# Mutating a nanobody against a DUF7660 domain

A tryptophan stands out among the leucines, methionine and scattered acidic residues on a largely helical face of the target, a DUF7660 domain-containing protein from Bacillota. The binder was a 113-residue nanobody. Nothing was measured in a laboratory: structures and effects alike were computed.

Target sequence: MDILERAGTVESREDMVQFISHLIKDYQQNKKEWANMSLEEFLSGMESWIEDCDNMLADLEGVDWNLFATILIAGSRYE

Starting nanobody: QVQLQESGGGLVQAGGSLRLSCAASGNTYSIIIMGWYRQAPGKEREFVAAILVGGRTNYADSVKGRFTISRDNAKNTVYLQMNSLKPEDTAVYYCASGPHGYWGQGTQVTVSS

In silico complex, binder last:
Amino acid sequence: MDILERAGTVESREDMVQFISHLIKDYQQNKKEWANMSLEEFLSGMESWIEDCDNMLADLEGVDWNLFATILIAGSRYE
Amino acid sequence: QVQLQESGGGLVQAGGSLRLSCAASGNTYSIIIMGWYRQAPGKEREFVAAILVGGRTNYADSVKGRFTISRDNAKNTVYLQMNSLKPEDTAVYYCASGPHGYWGQGTQVTVSS
Repeated sequence: MDILERAGTVESREDMVQFISHLIKDYQQNKKEWANMSLEEFLSGMESWIEDCDNMLADLEGVDWNLFATILIAGSRYE
Repeated sequence: QVQLQESGGGLVQAGGSLRLSCAASGNTYSIIIMGWYRQAPGKEREFVAAILVGGRTNYADSVKGRFTISRDNAKNTVYLQMNSLKPEDTAVYYCASGPHGYWGQGTQVTVSS
């Protein structure tokens, strides 16, 4: 299961722990898919994605584990 | 770059259903969120629905309970199931990949009474 598909399964604290473990392995094994490889780039990817998505997220009622997993994916890949 | 290809539009009677599809190809970084917008004649484009790669969804109030967005990450395809269609749903429906502003060419949905 690729890391993008795994993000869809994250609904709990325990799921997030497992997801982060897989994200670490994804970094180690799929570096070509990581647009953002430094800590600064990763944090910037998260920031930019959250800021840029307001049109599609305007009515979301808060943060849940699923959204958090999605933001971590953006950290790794969103430029 | 991302290319988006819509399909499934057409003519349907009020109360009917249609299923739209949007296939994405190209750089997968742009498919973290995908959605649908629509534009009716004489109106501004409006948000319909969006789905995150993680599966969380958001809907415009006007379609809640009638439309369902889903995605198949393996195929990079997003679906919009439109039920209980009304003449007011008549519009060109555009697939969008957020937030980079990639858009499909649009597919016409016409709901007659």

Numbering runs sequentially along each chain and follows no antibody scheme. Each design was built from the best so far, called the reference, and compared with it.

## Pro99His

The binder's Pro99, in CDR3, lay against the target's Trp49, Asp52, Cys53 and Tyr78. Predicted affinity improved with histidine, and this design became the reference.

His99 kept only Tyr78, but the binder's Ile32, Tyr37 and Phe47 gained contacts. The benefit may have come from those adjustments.

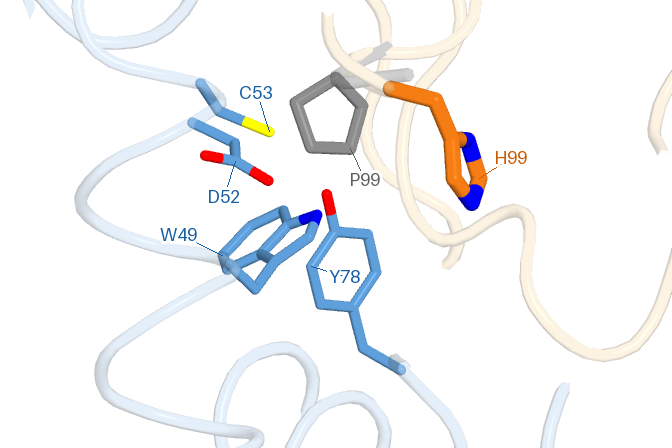
Pro99His, with the old side chain gray, the new one orange and the target's Trp49, Asp52, Cys53 and Tyr78 blue. Only one of the repeated predictions is pictured each time, with dashes for its possible hydrogen bonds; a bond that most other predictions lack is treated as absent in the text.

## Gly55Asn

The binder's Gly55, in CDR2, had no consistent contact with the target. The asparagine variant was predicted to bind less tightly than the reference and was dropped.

Asn55 only grazed the target's Gly8, while the binder's Leu52 lost the target's Thr70. The loop may need glycine's backbone freedom.

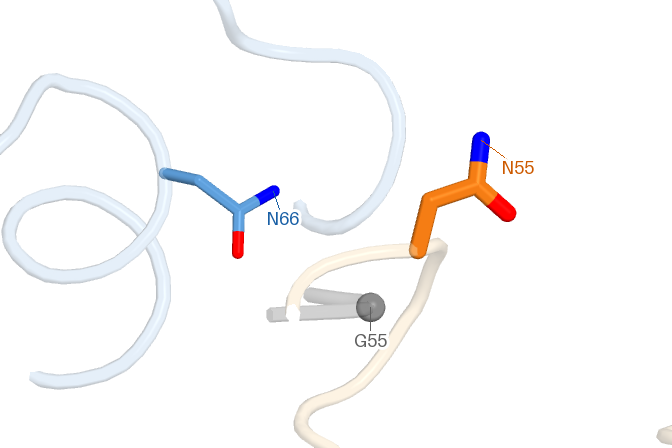
Gly55Asn near the target's Asn66.

## Ile32Leu and Leu52Ser

In CDR1, Ile32 touched the target's Trp49, Ile73, Ala74 and Tyr78; in CDR2, Leu52 touched its Trp49 and Thr70. Together, the mutations were predicted to leave the nanobody less able to bind, so the reference stood.

Leu32 met the target's Trp49, Thr70 and Ile73, whereas Ser52 merely brushed its Asn66. This design alone could not separate their effects.

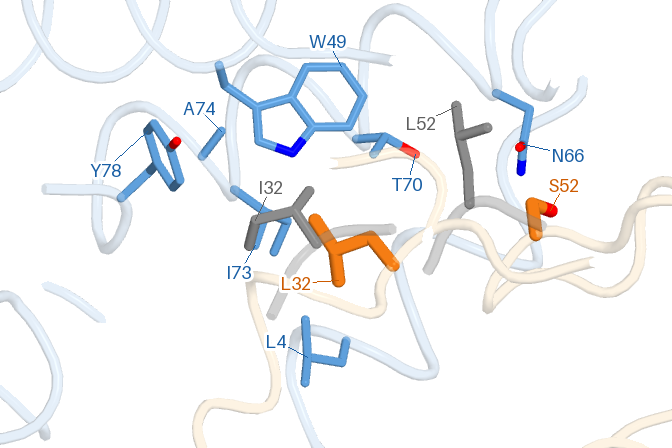
Ile32Leu and Leu52Ser among the target's Trp49, Asn66, Thr70 and Ile73.

## Ile32Leu

The binder's Ile32, beside the target's Trp49, Ile73, Ala74 and Tyr78, was now mutated alone. One would expect this variant to bind more tightly than the reference, which it replaced.

Leu32 traded Tyr78 for Thr70, and the binder's Thr28 and Tyr29 reached the target's Leu4. Leucine branches farther from the backbone than isoleucine, which may have seated CDR1 better. The result also implicated Ser52 in the previous decline.

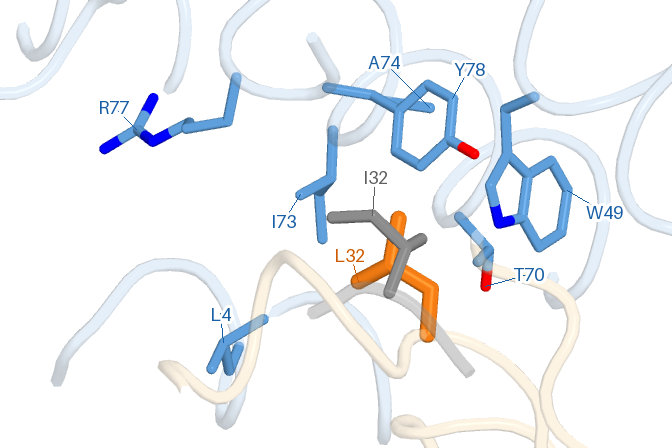
Ile32Leu beside the target's Trp49, Thr70, Ile73 and Ala74.

## Leu52Ile

The binder's Leu52 now rested on the target's Leu60 and Leu67. Computed binding after Leu52Ile was worse than that of the reference, and leucine stayed.

Ile52 kept Leu67 but exchanged Leu60 for the polar Asn66, and CDR1 lost several contacts. Since the two isomers are similarly hydrophobic, shape probably made the difference.

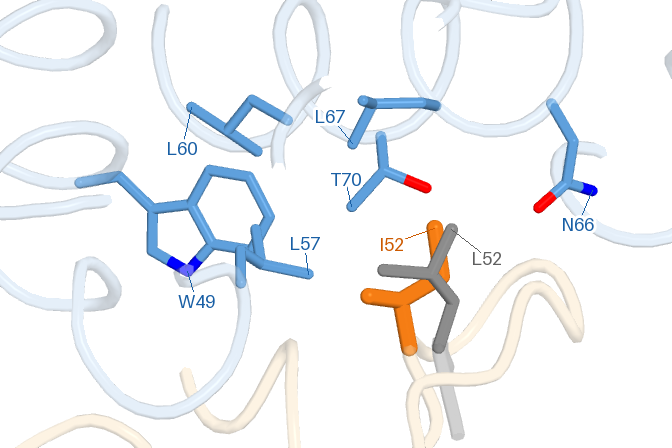
Leu52Ile near the target's Leu60, Asn66 and Leu67.

## Gly54Leu and His99Pro

In CDR2, Gly54 skimmed the target's Ala7, Gly8 and Asn66; in CDR3, His99 touched its Tyr78. The modelled complex bearing both mutations was likely tighter, making this design the reference.

The nanobody shifted on the target. Leu54 packed against the target's Ala69 and Ile73 and made a backbone hydrogen bond to its Asn66, while Pro99 recovered its original partners. Covering more nonpolar surface plausibly helped, but neither mutation was tested alone.

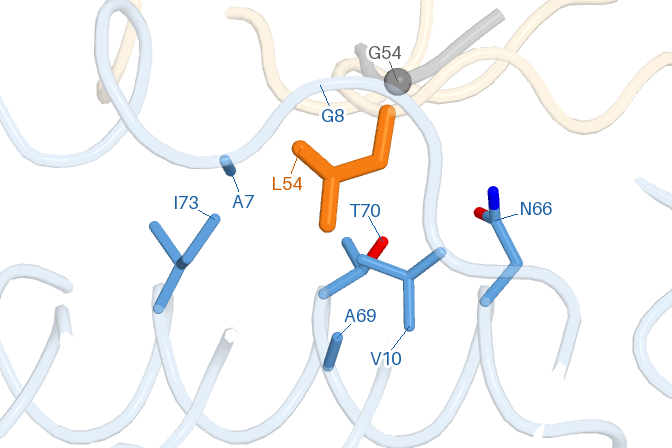
Gly54Leu beside the target's Asn66, Ala69 and Ile73.

## Leu52Ala

In this pose, the binder's Leu52 leaned on the target's Leu67. Predicted affinity fell sharply with alanine, and the mutation was discarded.

Ala52 scarcely reached the target's Thr70, and the binder's Tyr29 lost a hydrogen bond to the target's Arg77. A methyl group was presumably too short to fill leucine's place.

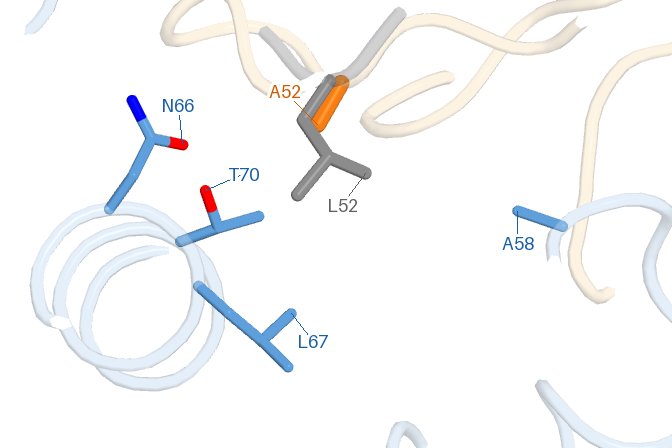
Leu52Ala near the target's Leu67 and Thr70.

## Ile33Asp and Gly55Asn

The binder's Ile33, in CDR1, contacted the target's Trp49, Leu57 and Ala58, while its Gly55 lightly touched the target's Asn66. The double variant was predicted to bind far less tightly, leaving the reference unchanged.

No reliable binding arrangement emerged. Burying a charge against nonpolar residues is usually costly, but Asn55 had already fared poorly alone, so either mutation could have contributed.

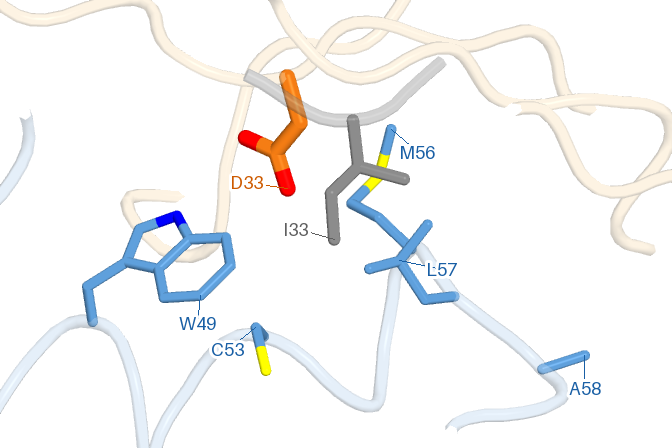
Ile33Asp facing the target's Trp49, Leu57 and Ala58.

## Val53Trp

The binder's Val53, in CDR2, sat against the target's Leu4. Tryptophan was predicted to leave the nanobody less able to bind and was not kept.

Trp53 still touched Leu4 and added a hydrogen bond to its backbone. Elsewhere, more contacts appeared than vanished, so the contacts did not explain the decline.

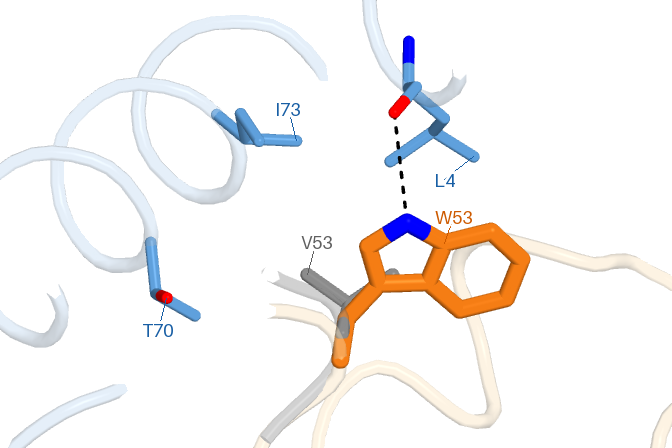
Val53Trp beside the target's Leu4, Thr70 and Ile73.

## Leu52Phe

The binder's Leu52, lying on the target's Leu67, was next made aromatic. One would expect much weaker binding from this variant, so the reference was retained.

Phe52 left Leu67 for the target's Ala58 and Thr70, and CDR1 lost contacts with its Ile3, Leu4 and Ile73. The rigid ring apparently fitted poorly, despite being hydrophobic.

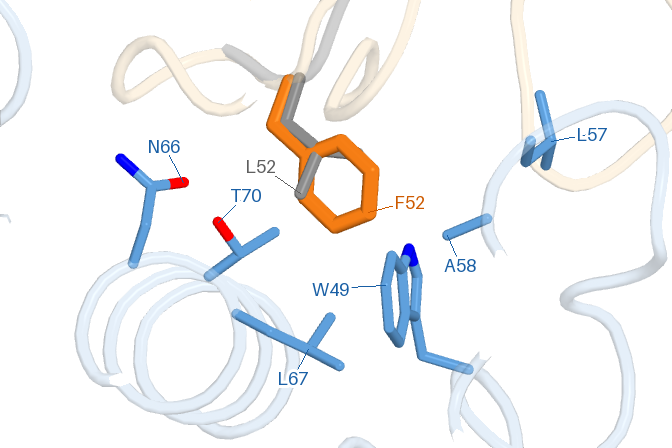
Leu52Phe among the target's Ala58, Leu67 and Thr70.

## Leu54Phe

The binder's Leu54 touched the target's Ala69 and Ile73, with a backbone hydrogen bond to its Asn66. Computed binding after Leu54Phe was far worse than that of the reference, and leucine remained.

The pose changed, placing Phe54 against the target's Leu4, Glu5 and Gly8 and costing CDR1 several contacts. The ring may have been too bulky for leucine's niche.

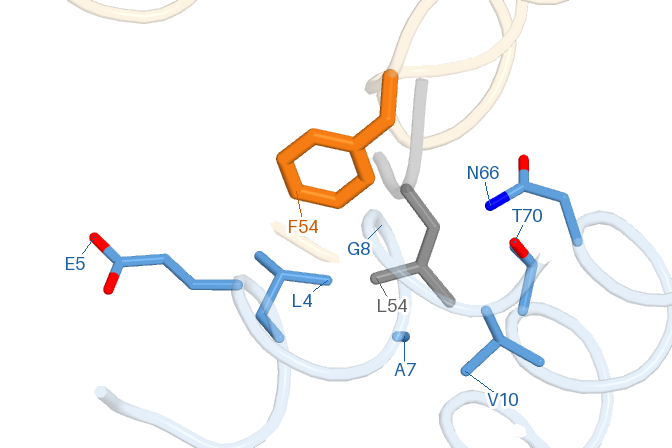
Leu54Phe near the target's Leu4, Glu5, Gly8 and Asn66.

## Ile33Tyr and Val53Met

The binder's Ile33 met the target's Trp49, Leu57 and Ala58, and its Val53 met the target's Leu4. With both mutations, the modelled complex was likely much looser, and neither was carried forward.

The nanobody could not be placed with confidence. Both replacements were larger, so crowding was possible, but neither could be singled out.

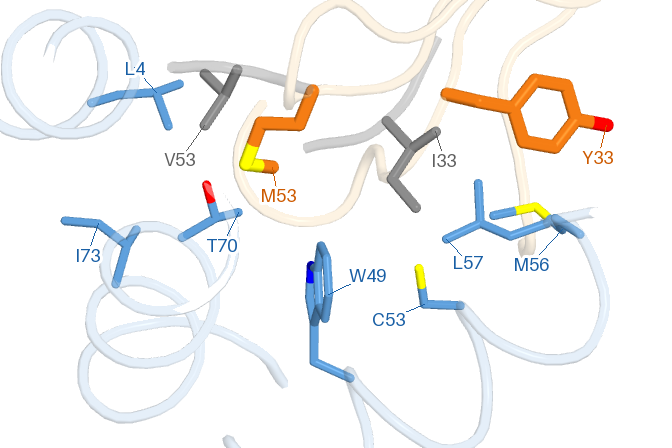
Ile33Tyr and Val53Met near the target's Leu4, Trp49 and Leu57.

## Gly55Ser

The binder's Gly55 made only glancing contact with the target's Asn66. Predicted affinity declined steeply with serine, and glycine was kept.

Ser55 hydrogen-bonded to the target's Glu11 and Gly8 backbone, but the nanobody moved and CDR1 lost contacts with the target's Asp2, Ile3 and Leu4. As with asparagine, adding a side chain may have disturbed the loop.

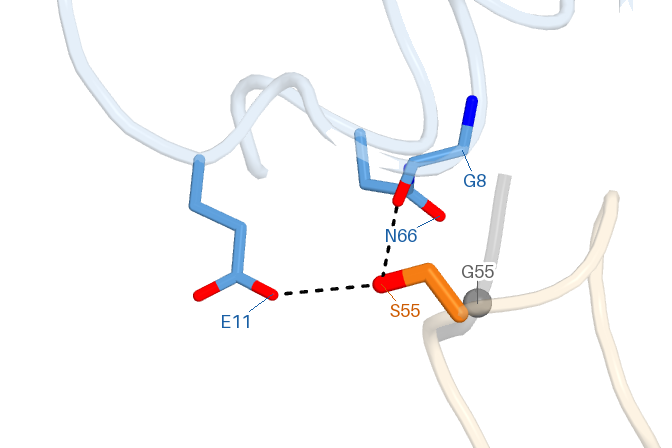
Gly55Ser beside the target's Gly8, Glu11 and Asn66.

## Gly98Asp

The binder's Gly98, in CDR3, just reached the target's Leu57. The aspartate variant was predicted to bind more tightly and became the reference.

Asp98 packed against the target's Cys53 and Met56 and hydrogen-bonded to the Met56 backbone. The framework's Tyr37 and Phe47 also engaged the target's Asp59. Although this surface is acidic, the backbone bond may have given the carboxylate a suitable partner.

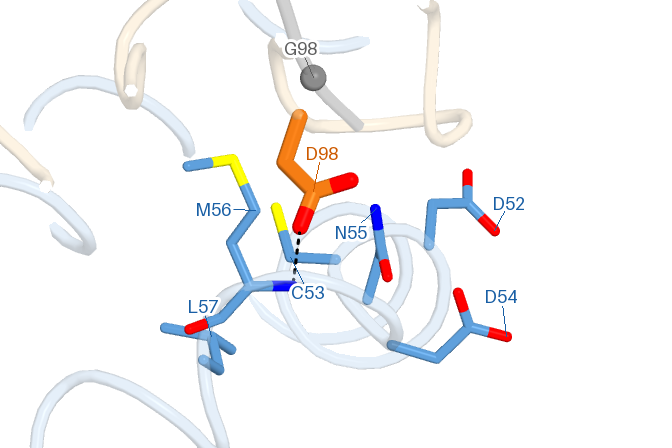
Gly98Asp beside the target's Cys53, Met56 and Leu57.

## Pro99Lys

The binder's Pro99 lay against the target's Trp49, Asp52, Cys53 and Tyr78. Lysine was predicted to leave the nanobody less able to bind, so proline stayed.

Lys99 touched only Tyr78, forming no salt bridge with Asp52, and CDR1 lost the target's Ile3 and Leu4. Histidine had also kept only Tyr78 yet ranked above proline, so the outcome probably depended on the surrounding residues and CDR1's response.

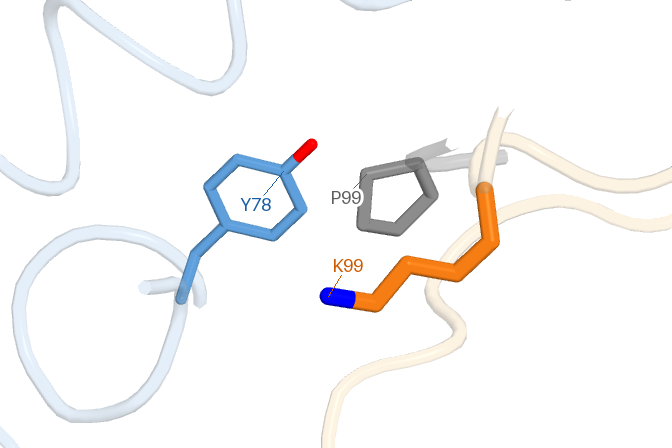
Pro99Lys beside the target's Tyr78, with the old binder laid onto the new pose.

## Leu52Val

The binder's Leu52 again bridged the target's Leu60 and Leu67. One would expect the valine variant to bind far more weakly, and it was set aside.

Val52 touched only the target's Thr70, and the binder's Tyr29 lost its hydrogen bond to the target's Arg77. Valine seemingly lacked leucine's reach and shape.

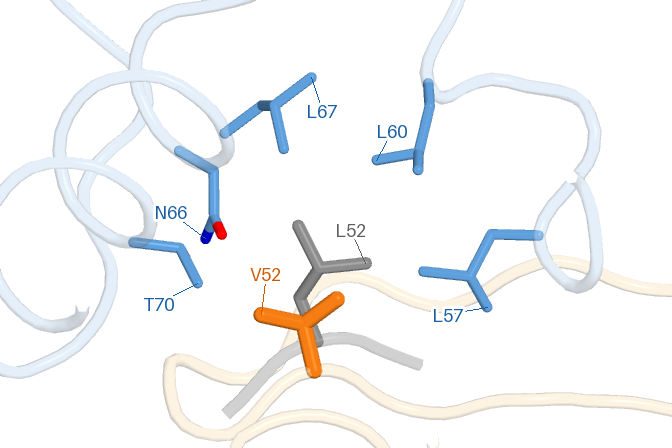
Leu52Val near the target's Leu60, Leu67 and Thr70.

## What the predictions favor

The best design carried Ile32Leu, Gly54Leu and Gly98Asp, with position 99 back at proline. Its interface was confidently modelled, and its predicted binding was far better than the starting nanobody's.

Final nanobody: QVQLQESGGGLVQAGGSLRLSCAASGNTYSILIMGWYRQAPGKEREFVAAILVLGRTNYADSVKGRFTISRDNAKNTVYLQMNSLKPEDTAVYYCASDPHGYWGQGTQVTVSS

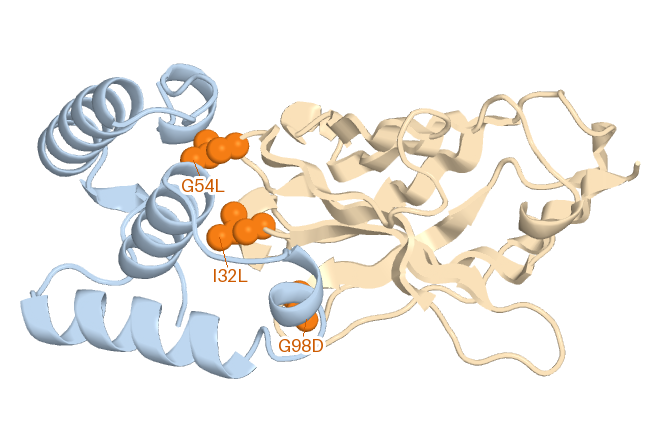
The final complex, with the target pale blue, the binder pale orange and side chains that differ from the start as orange spheres.

The predictions favored aliphatic side chains over the target's hydrophobic core of contacts: Leu32 and Ile33 against its Trp49, Leu52 on its Leu60 and Leu67, and Leu54 on its Phe19, Ala69 and Ile73. Position 52 was especially demanding, since smaller, isomeric and aromatic replacements all fared worse.

Around these, the binder's Tyr29 packed on the target's Ile3 and Leu4 and hydrogen-bonded to its Asp2 and Arg77, while the binder's Arg56, never mutated, formed a salt bridge with the target's Asp64. In CDR3, the predictions favored aspartate at 98, bonded to the target's Met56 backbone, and proline over lysine at 99.

They argued against aromatic rings at binder positions 52 to 54, against replacing Gly55, and against accepting a new hydrogen bond at the cost of CDR1's hold on the target.